# Side-chain preferences of a minibinder against a plant SPX domain

The target is an SPX domain-containing protein from flowering plants (Mesangiospermae), a family associated with phosphate sensing.

Target sequence: MKFGKSLSNQIEETLPEWRDKFLSYKELKKKLKLIEPKGTGDNNRATKRPRLAAADSTDAGERETNDMTIEELDFIKLLEDELEKLNTFFVEKEEEYIIRLKELQDRVGKVSDLSEEMIKIRKEIVDFHGEMVLLENYSALNYTGLVKILKKYDKRTWSTPSPALHSEGVATTLLHH

The binding site is largely helical. One side runs from I76 to L101, mixing hydrophobic residues with glutamates and the polar N87. The stretch from M132 to Y153 lies alongside it, and the C-terminal segment from P163 onward forms a further edge.

The binder is a 63-residue miniprotein that meets this surface mainly through its first helix, with some contact from its second.

Starting binder sequence: MSKVEELIILFVFRRIRFKGYIRGGEEARKKALKALEEVYSSLTDEQKEVFRDIYEEIKRLLQ

Modelled complex:
């Protein structure tokens, strides 16, 4: 099964309100496909695609290999927006979980052992644990999607992979845990 | 450094914090601390300055 299809299936199994918080893998792939692959030169005489060039002469000896096309910039912008979405969701959940934990600790400290309130607290602890498992799965799926999309980008553009994802130690540690 | 790289690094630190601190467990904490040190040591001096406060907070939580 392709990763994109597997991801869609797993998103269906998460909380409904989390579905739009996942990495938009299909949209990233769509924009990636609009980037002209290296080695497939534009030999069409009818049209040449515009390229961004250094218009400012502040850099003496600038290399041409650093220019990005409009399609590459569009992909990078979407990737930035998606990463902001992922990071924002994590902050929201971490803040929520800290508050929920403090509330549960306070309620446990104020209740008798066999009260109806203790039964409610136990259910909330179970539900909280379940949501933490779901957030871990969310995080793992998005990380996997990021690695795959960046690998495709590097292949298509023959760019140097991101140092944060290319580091052998970091990739190994995060993937094994 | 590009904005994308900084956002990826931030996402990685947040994964480390979650797996080691929020999920918890002694083994998970030790593995997360090792990952934290490996990631931070791989950063440029500029990146280390940007992420120093986050790194120190996570390190304290995992110890």

All structures and outcomes described here come from computational prediction, and none has been tested experimentally. Each variant is made from the running best, initially the starting design, and compared with it. Unless stated otherwise, residues numbered up to 63 belong to the binder and higher numbers to the target.

## The middle and far end of the first helix

The first variant carries K19→R. The original lysine rests against the target's terminal H177 and hydrogen-bonds to its backbone. The mutation is predicted to be tolerated, with essentially no change, and is not carried forward. Arginine keeps both interactions and adds a salt bridge to E136, which may be too exposed to solvent to contribute much.

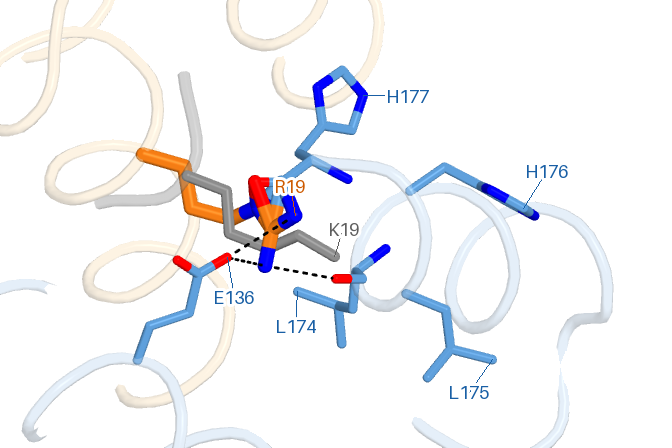
K19→R beside target E136 and L174 to H177, with the old side chain in gray, the new one in orange and target residues in blue. Here and below, any dashes link polar atoms that lie close in one sampled model; the text follows the consensus of the predictions, so the two can differ.

R14→P replaces an arginine that lies across the target's F90 and V91. This variant scores far below the running best, and no reliable binding arrangement emerges. Proline lacks the amide hydrogen needed for helical hydrogen bonding, so it probably distorts the main binding helix as well as removing the long side chain.

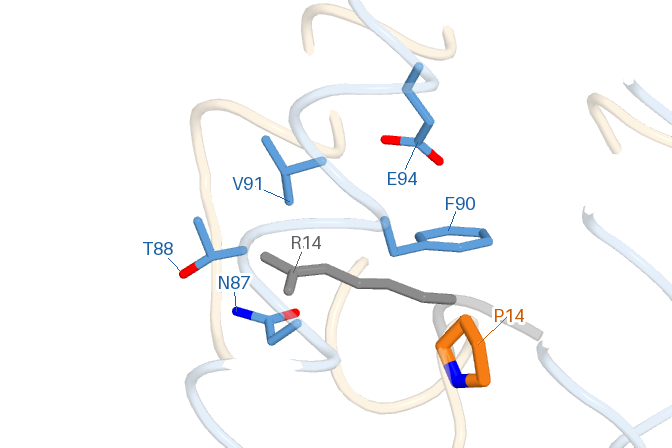
R14→P with target N87, F90, V91 and E94.

The next variant pairs R17→N with F18→R. R17 forms a salt bridge with E94, while the F18 ring sits among Y97, M132, L135 and E136. Together the mutations are predicted to impair binding. N17 makes no stable contact, R18 turns to V91 and pairs with E94 and E95, and the binder shifts on the target. The new charge pairs apparently cannot make up for leaving a largely hydrophobic pocket, although the two mutations cannot be judged separately.

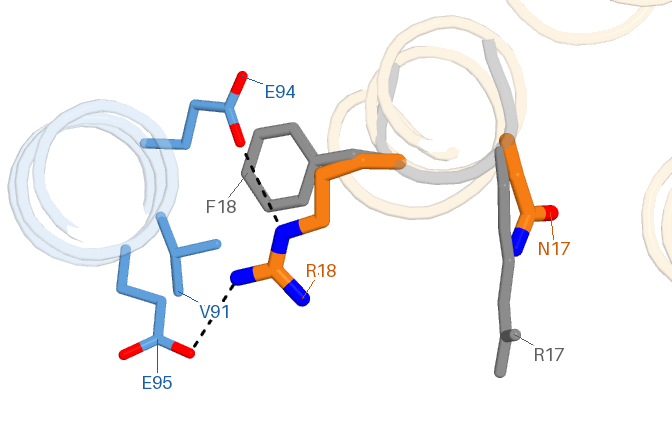
R17→N and F18→R near target V91, E94 and E95, with the old binder superimposed on the new pose.

F18→V alters the same ring, this time alongside A35→V in the second helix, where alanine touches T173. The pair scores below the running best. V18 contacts F90, L135 and E136 but does not reach Y97 or M132, and V35 meets L175. Binder R15 also loses its hydrogen bond to the S139 backbone. An underfilled pocket is a plausible cause, though position 35 may share responsibility.

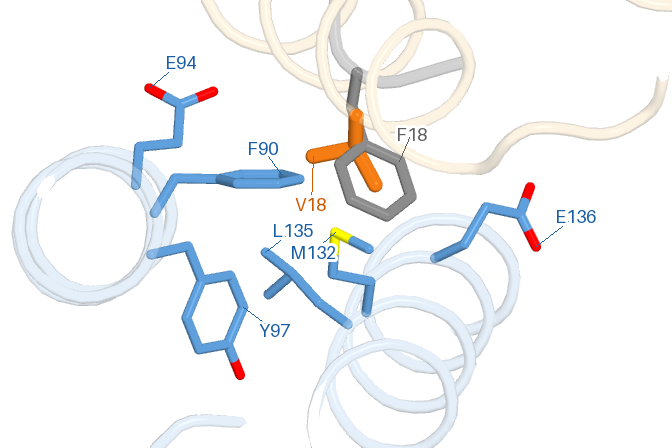
F18→V with target F90, Y97, M132, L135 and E136.

V12→E changes a small hydrophobic residue that leans on the target's L174. The mutation is predicted to be severely damaging, leaving the binder's placement uncertain. A likely explanation is that a carboxylate pressed against leucine gives up its hydration without finding a compensating partner.

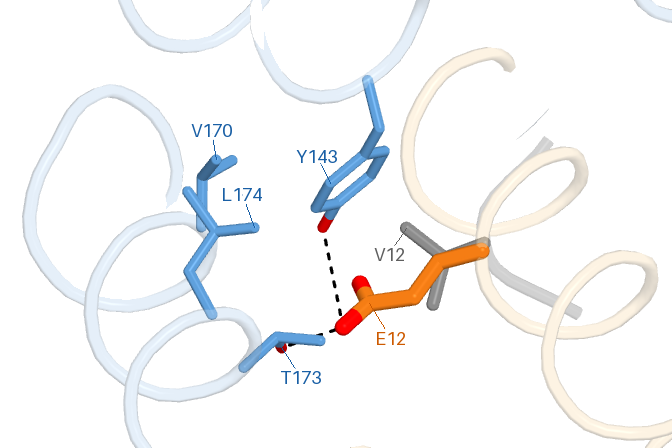
V12→E near target Y143, V170, T173 and L174.

## Position 7 and the surface around L83

Binder L7 nestles among E80, L83 and E84 and has a backbone-mediated hydrogen bond with N87. L7→Y puts an aromatic ring here, and is predicted to diminish binding sharply. The complex can no longer be modelled with confidence, which suggests that the rigid ring is too large for the space between the helices.

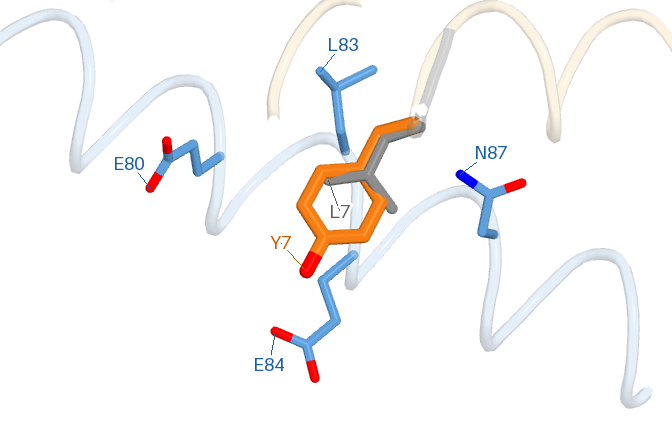
L7→Y with target E80, L83, E84 and N87.

L7→V shortens the same leucine. It too scores below the running best, though less drastically. Valine touches only L83, and the disturbance spreads along the helix: L10 loses contact with N87, while the backbone-mediated hydrogen bonds from F11 to N87 and from R15 to S139 disappear. Leucine's reach seems to help seat its neighbours.

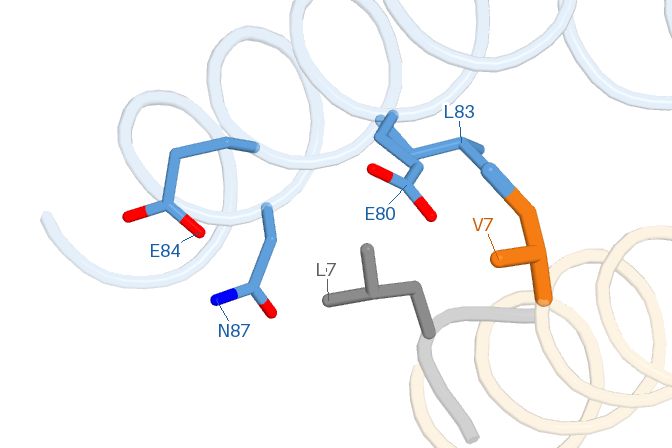
L7→V with target E80, L83, E84 and N87.

With L7→D, the position receives a branched but acidic side chain. The prediction is again impaired binding. Aspartate retains the L83 contact and the N87 hydrogen bond but loses E80 and E84, and binder K3 also parts from E80. Charge repulsion may contribute, but the three substitutions together point to size and shape, with leucine fitting better than either larger or shorter residues.

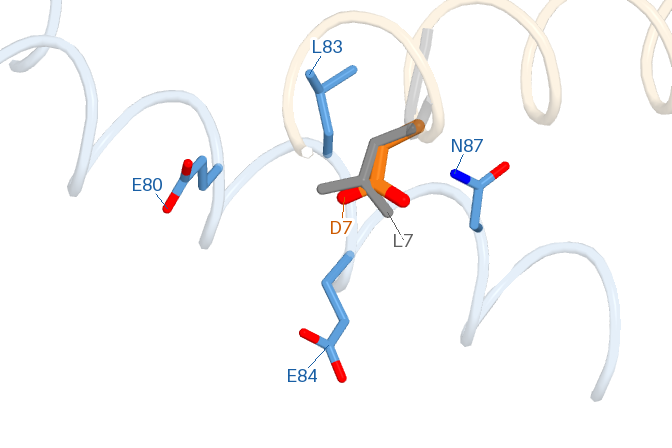
L7→D with target E80, L83, E84 and N87.

## The central groove and its margins

E5→M and F11→Q are introduced together. E5 only grazes the target's S162, whereas F11 lies deep among L86, S139, Y143 and L146 and has a backbone-mediated hydrogen bond with N87. The variant scores far below the running best and has no dependable binding geometry. Replacing a buried ring with a polar amide is a reasonable suspect, but an effect of E5→M cannot be excluded.

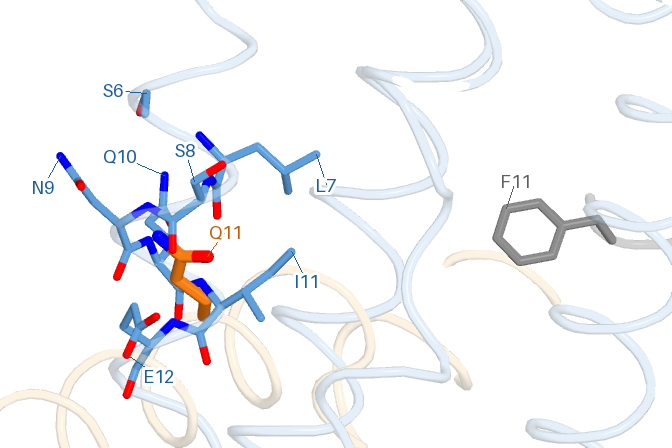
F11→Q with target residues S6 to E12, the variant being superimposed on the earlier design's pose.

F11→Y, made alone, adds just a hydroxyl to that buried ring. It is predicted to impair binding severely. The binder shifts, and tyrosine contacts L83, L86 and L146 without reaching S139 or Y143; K3 and V4 both leave E80. The pocket appears to accommodate neither the extra length nor the polarity well.

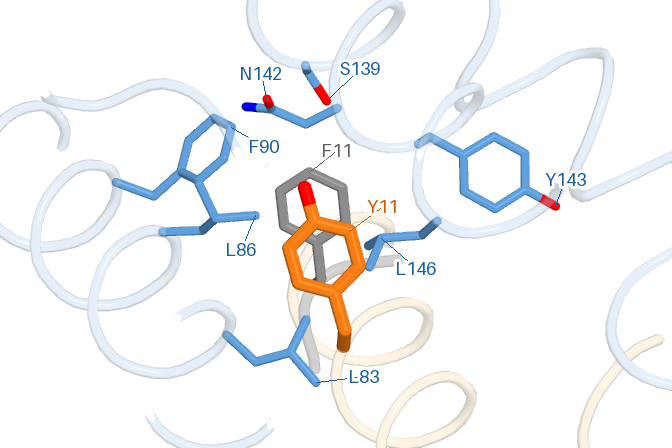
F11→Y among target L83, L86, F90, S139, Y143 and L146.

R15→P removes an arginine that contacts F90, S139 and Y143 and hydrogen-bonds to S139 and the L174 backbone. A large loss of binding is predicted, with no well-defined complex. Because proline probably disrupts the helix, as at position 14, this result says little about the value of the arginine itself.

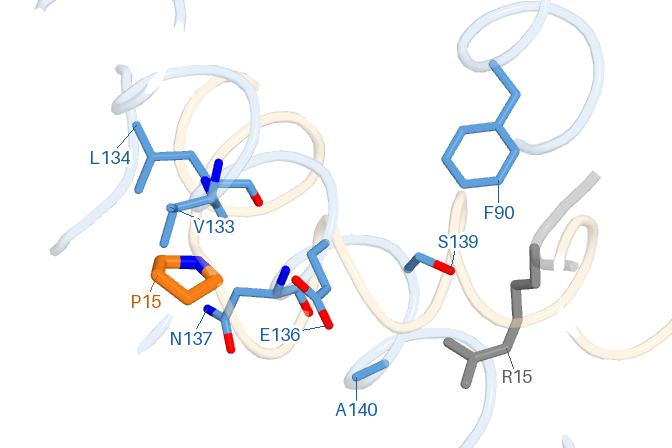
R15→P near target F90, E136 and S139, with the variant superimposed on the earlier design's pose.

E5→R reverses the charge of the residue that brushes S162. The variant falls far below the running best in score and cannot be placed reliably. The original contacts do not explain so large an effect. It does, however, reinforce the caution against blaming F11→Q alone for the earlier double mutation.

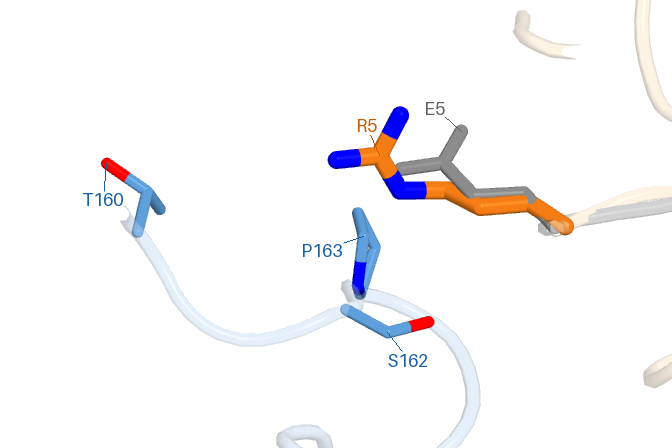
E5→R near target T160, S162 and P163, with the variant superimposed on the earlier design's pose.

## The acidic rim and the aromatic pockets

K3→R changes a lysine near the binder's N-terminus that lies against E80. The mutation is predicted to improve binding, and this variant becomes the running best. Arginine keeps the E80 contact and forms a salt bridge with E84, probably helped by its longer reach and broad guanidinium group. Farther along, F18 gains a backbone-mediated hydrogen bond with E94 and R23 touches V133, while V39 loses V170.

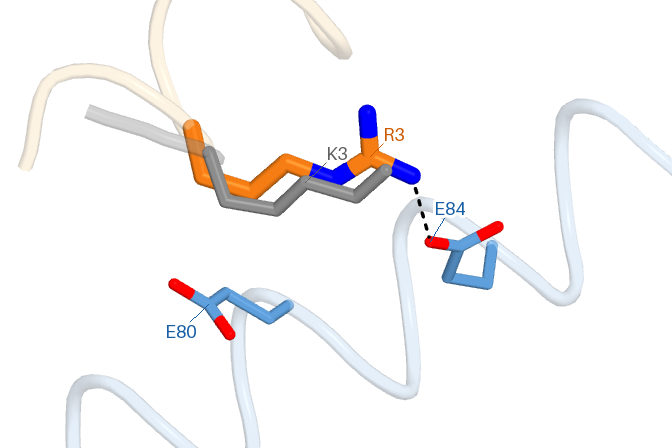
K3→R with target E80 and E84.

On this background, F11→Y is combined with F18→W. F11 now contacts L86, N87, S139 and Y143, and F18 contacts F90, E94, Y97, M132, L135 and E136. Enlarging both rings is predicted to be highly damaging. Y11 gains a hydrogen bond to the S139 backbone, but W18 loses E94 and E136 and the binder shifts. Since F11→Y was already very costly alone, it may account for the result, leaving the effect of tryptophan unresolved.

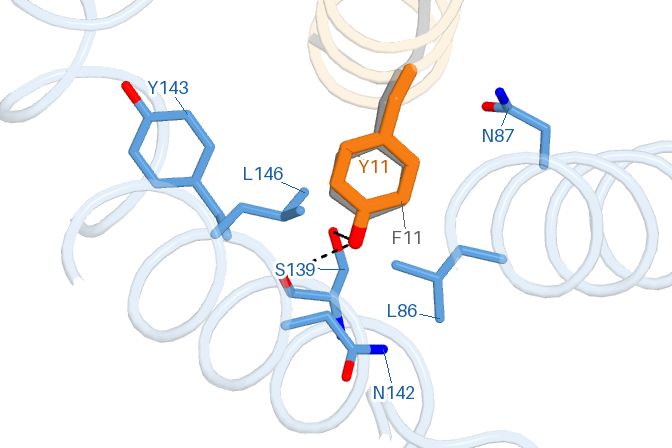
F11→Y with target L86, N87, S139, N142, Y143 and L146.

R15→I returns to the arginine that contacts F90 and Y143 and hydrogen-bonds to S139. The variant scores far above the running best and replaces it. Isoleucine fits against F90, S139 and L174, giving up the hydrogen bonds. F11 trades S139 and Y143 for N142, K19 meets L174, and A35 touches T173. This partly buried site seems to prefer a compact hydrophobic group to a charged one, provided that the residue, unlike proline, is compatible with a helix.

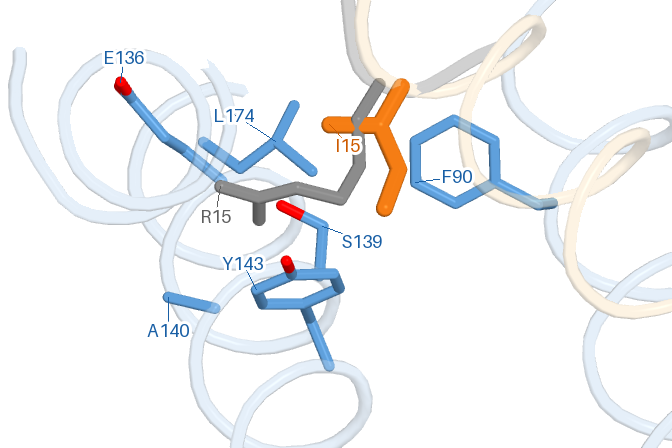
R15→I with target F90, S139, Y143 and L174.

The following variant, which retains R3 and I15, carries F18→L and K31→Q. F18 still spans the pocket from F90 and Y97 to M132, while K31 only skims T173 and H177. The combination is predicted to diminish binding greatly. Q31 gains a backbone-mediated hydrogen bond with T173, but L18 keeps only F90, L135 and E136, and I22 moves from E94 toward M132 and E136. As with valine, the loss of Y97 and M132 suggests incomplete filling, although neither variant isolates position 18.

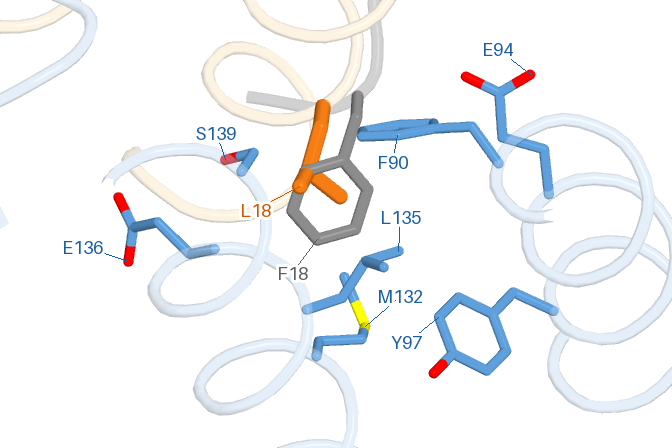
F18→L with target F90, E94, Y97, M132, L135 and E136.

## Around N87, M132 and A164

L10→N and R23→M are made together. L10 rests against the polar N87, and R23 touches M132 while forming a salt bridge with E136. The pair is predicted to boost binding, and both mutations enter the running best. N10 hydrogen-bonds to N87, M23 lies along M132, V133 and E136, and R14 gains a salt bridge with E94. Each new residue plausibly matches its surroundings better, amide with amide and methionine with a mostly nonpolar patch, but their separate contributions are unknown.

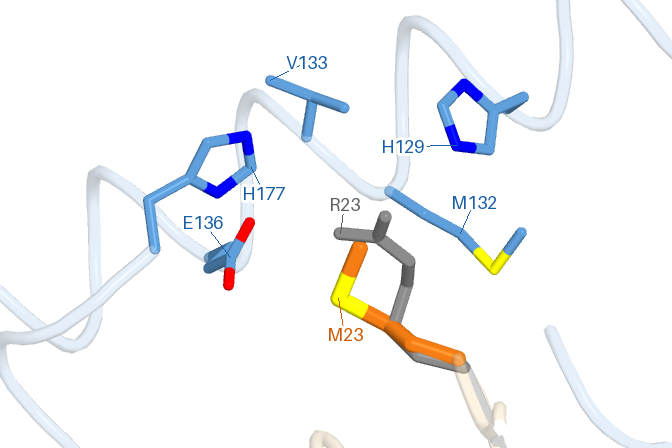
R23→M near target M132, V133 and E136.

F11→Q is then paired with A32→S. Here F11 is enclosed by L86, N87, F90, N142 and L146, whereas A32 has only a glancing contact with T173. This variant scores far below the running best. S32 remains peripheral, while Q11 touches L83 and L146 and hydrogen-bonds to N87. The binder shifts, and R3 exchanges its E84 salt bridge for one with E80. Loss of the buried ring is the likelier cause, consistent with every other substitution at position 11, though a contribution from serine remains possible.

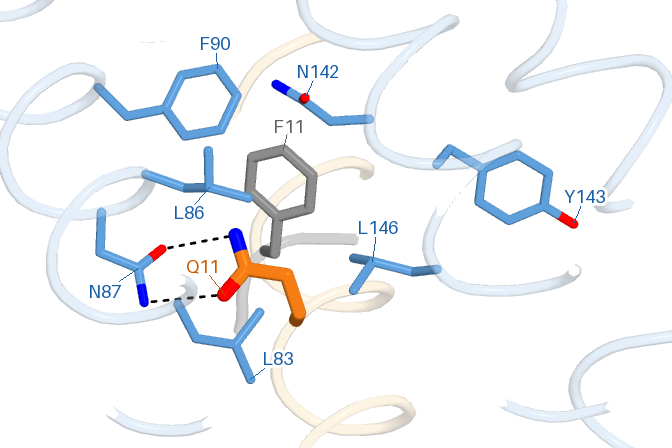
F11→Q with target L83, L86, N87, F90, N142 and L146.

S42→A removes a hydroxyl from a second-helix residue at the fringe of P163 and A164. The mutation is predicted to leave binding about the same and is not retained. Alanine remains in marginal contact with A164, while K19 and K31 lose interactions with T173 and A35 loses V170. These edge contacts evidently carry little weight in this comparison.

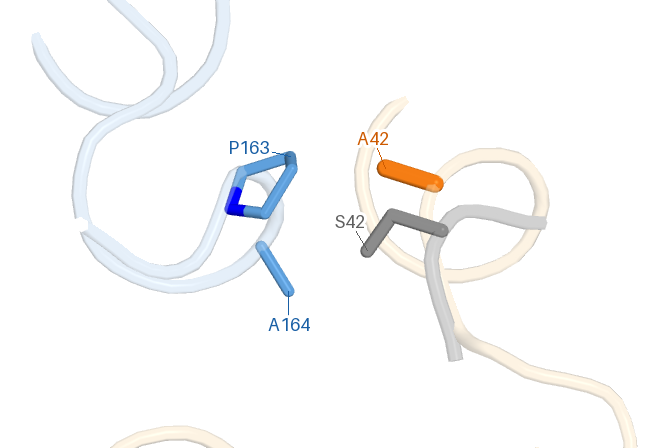
S42→A beside target P163 and A164.

## What the target asks of a binder

The best design overall carries K3→R, L10→N, R15→I and R23→M. It scores far above the starting design, and its interface is predicted with confidence.

Final binder sequence: MSRVEELIINFVFRIIRFKGYIMGGEEARKKALKALEEVYSSLTDEQKEVFRDIYEEIKRLLQ

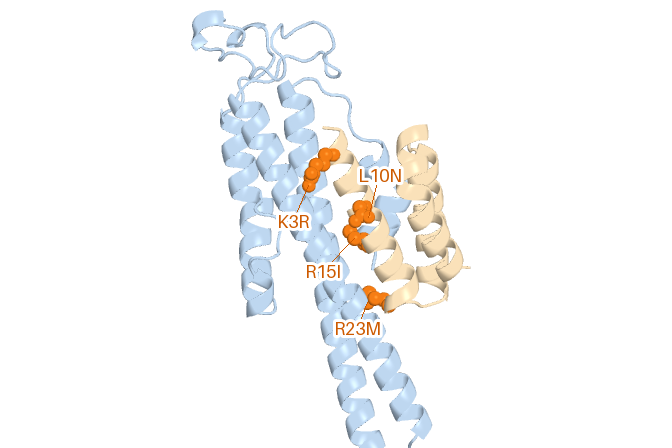
The final complex, with the target in pale blue, the binder in pale orange and side chains that differ from the start as orange spheres.

The predictions favor an unbroken first helix with a closely fitted hydrophobic face. Leucine at position 7 covers the surface around L83, phenylalanine at 11 fills the pocket by L86 and L146, and isoleucine at 15 bridges F90 and L174, giving the largest predicted gain. Phenylalanine at 18 reaches Y97 and M132, although its alternatives were tested only in combinations. Valine at 12 is much preferred to glutamate.

Around this core, the predictions favor arginine at position 3 to pair with E84, and the best design keeps R14 and R17 facing E94. Asparagine at 10, opposite N87, and methionine at 23, opposite M132 and V133, are supported as a pair. The second helix contributes edge contacts, with little preference between serine and alanine at 42.

The changes to avoid are proline within the binding helix, charge at hydrophobic contacts, tyrosine or shorter residues at 7, polar replacements at 11, and probably smaller residues at 18. E5 is best retained despite its slight contact. An added hydrogen bond or salt bridge is not enough by itself: polar interactions accompany predicted gains on this target only when the hydrophobic core stays in place.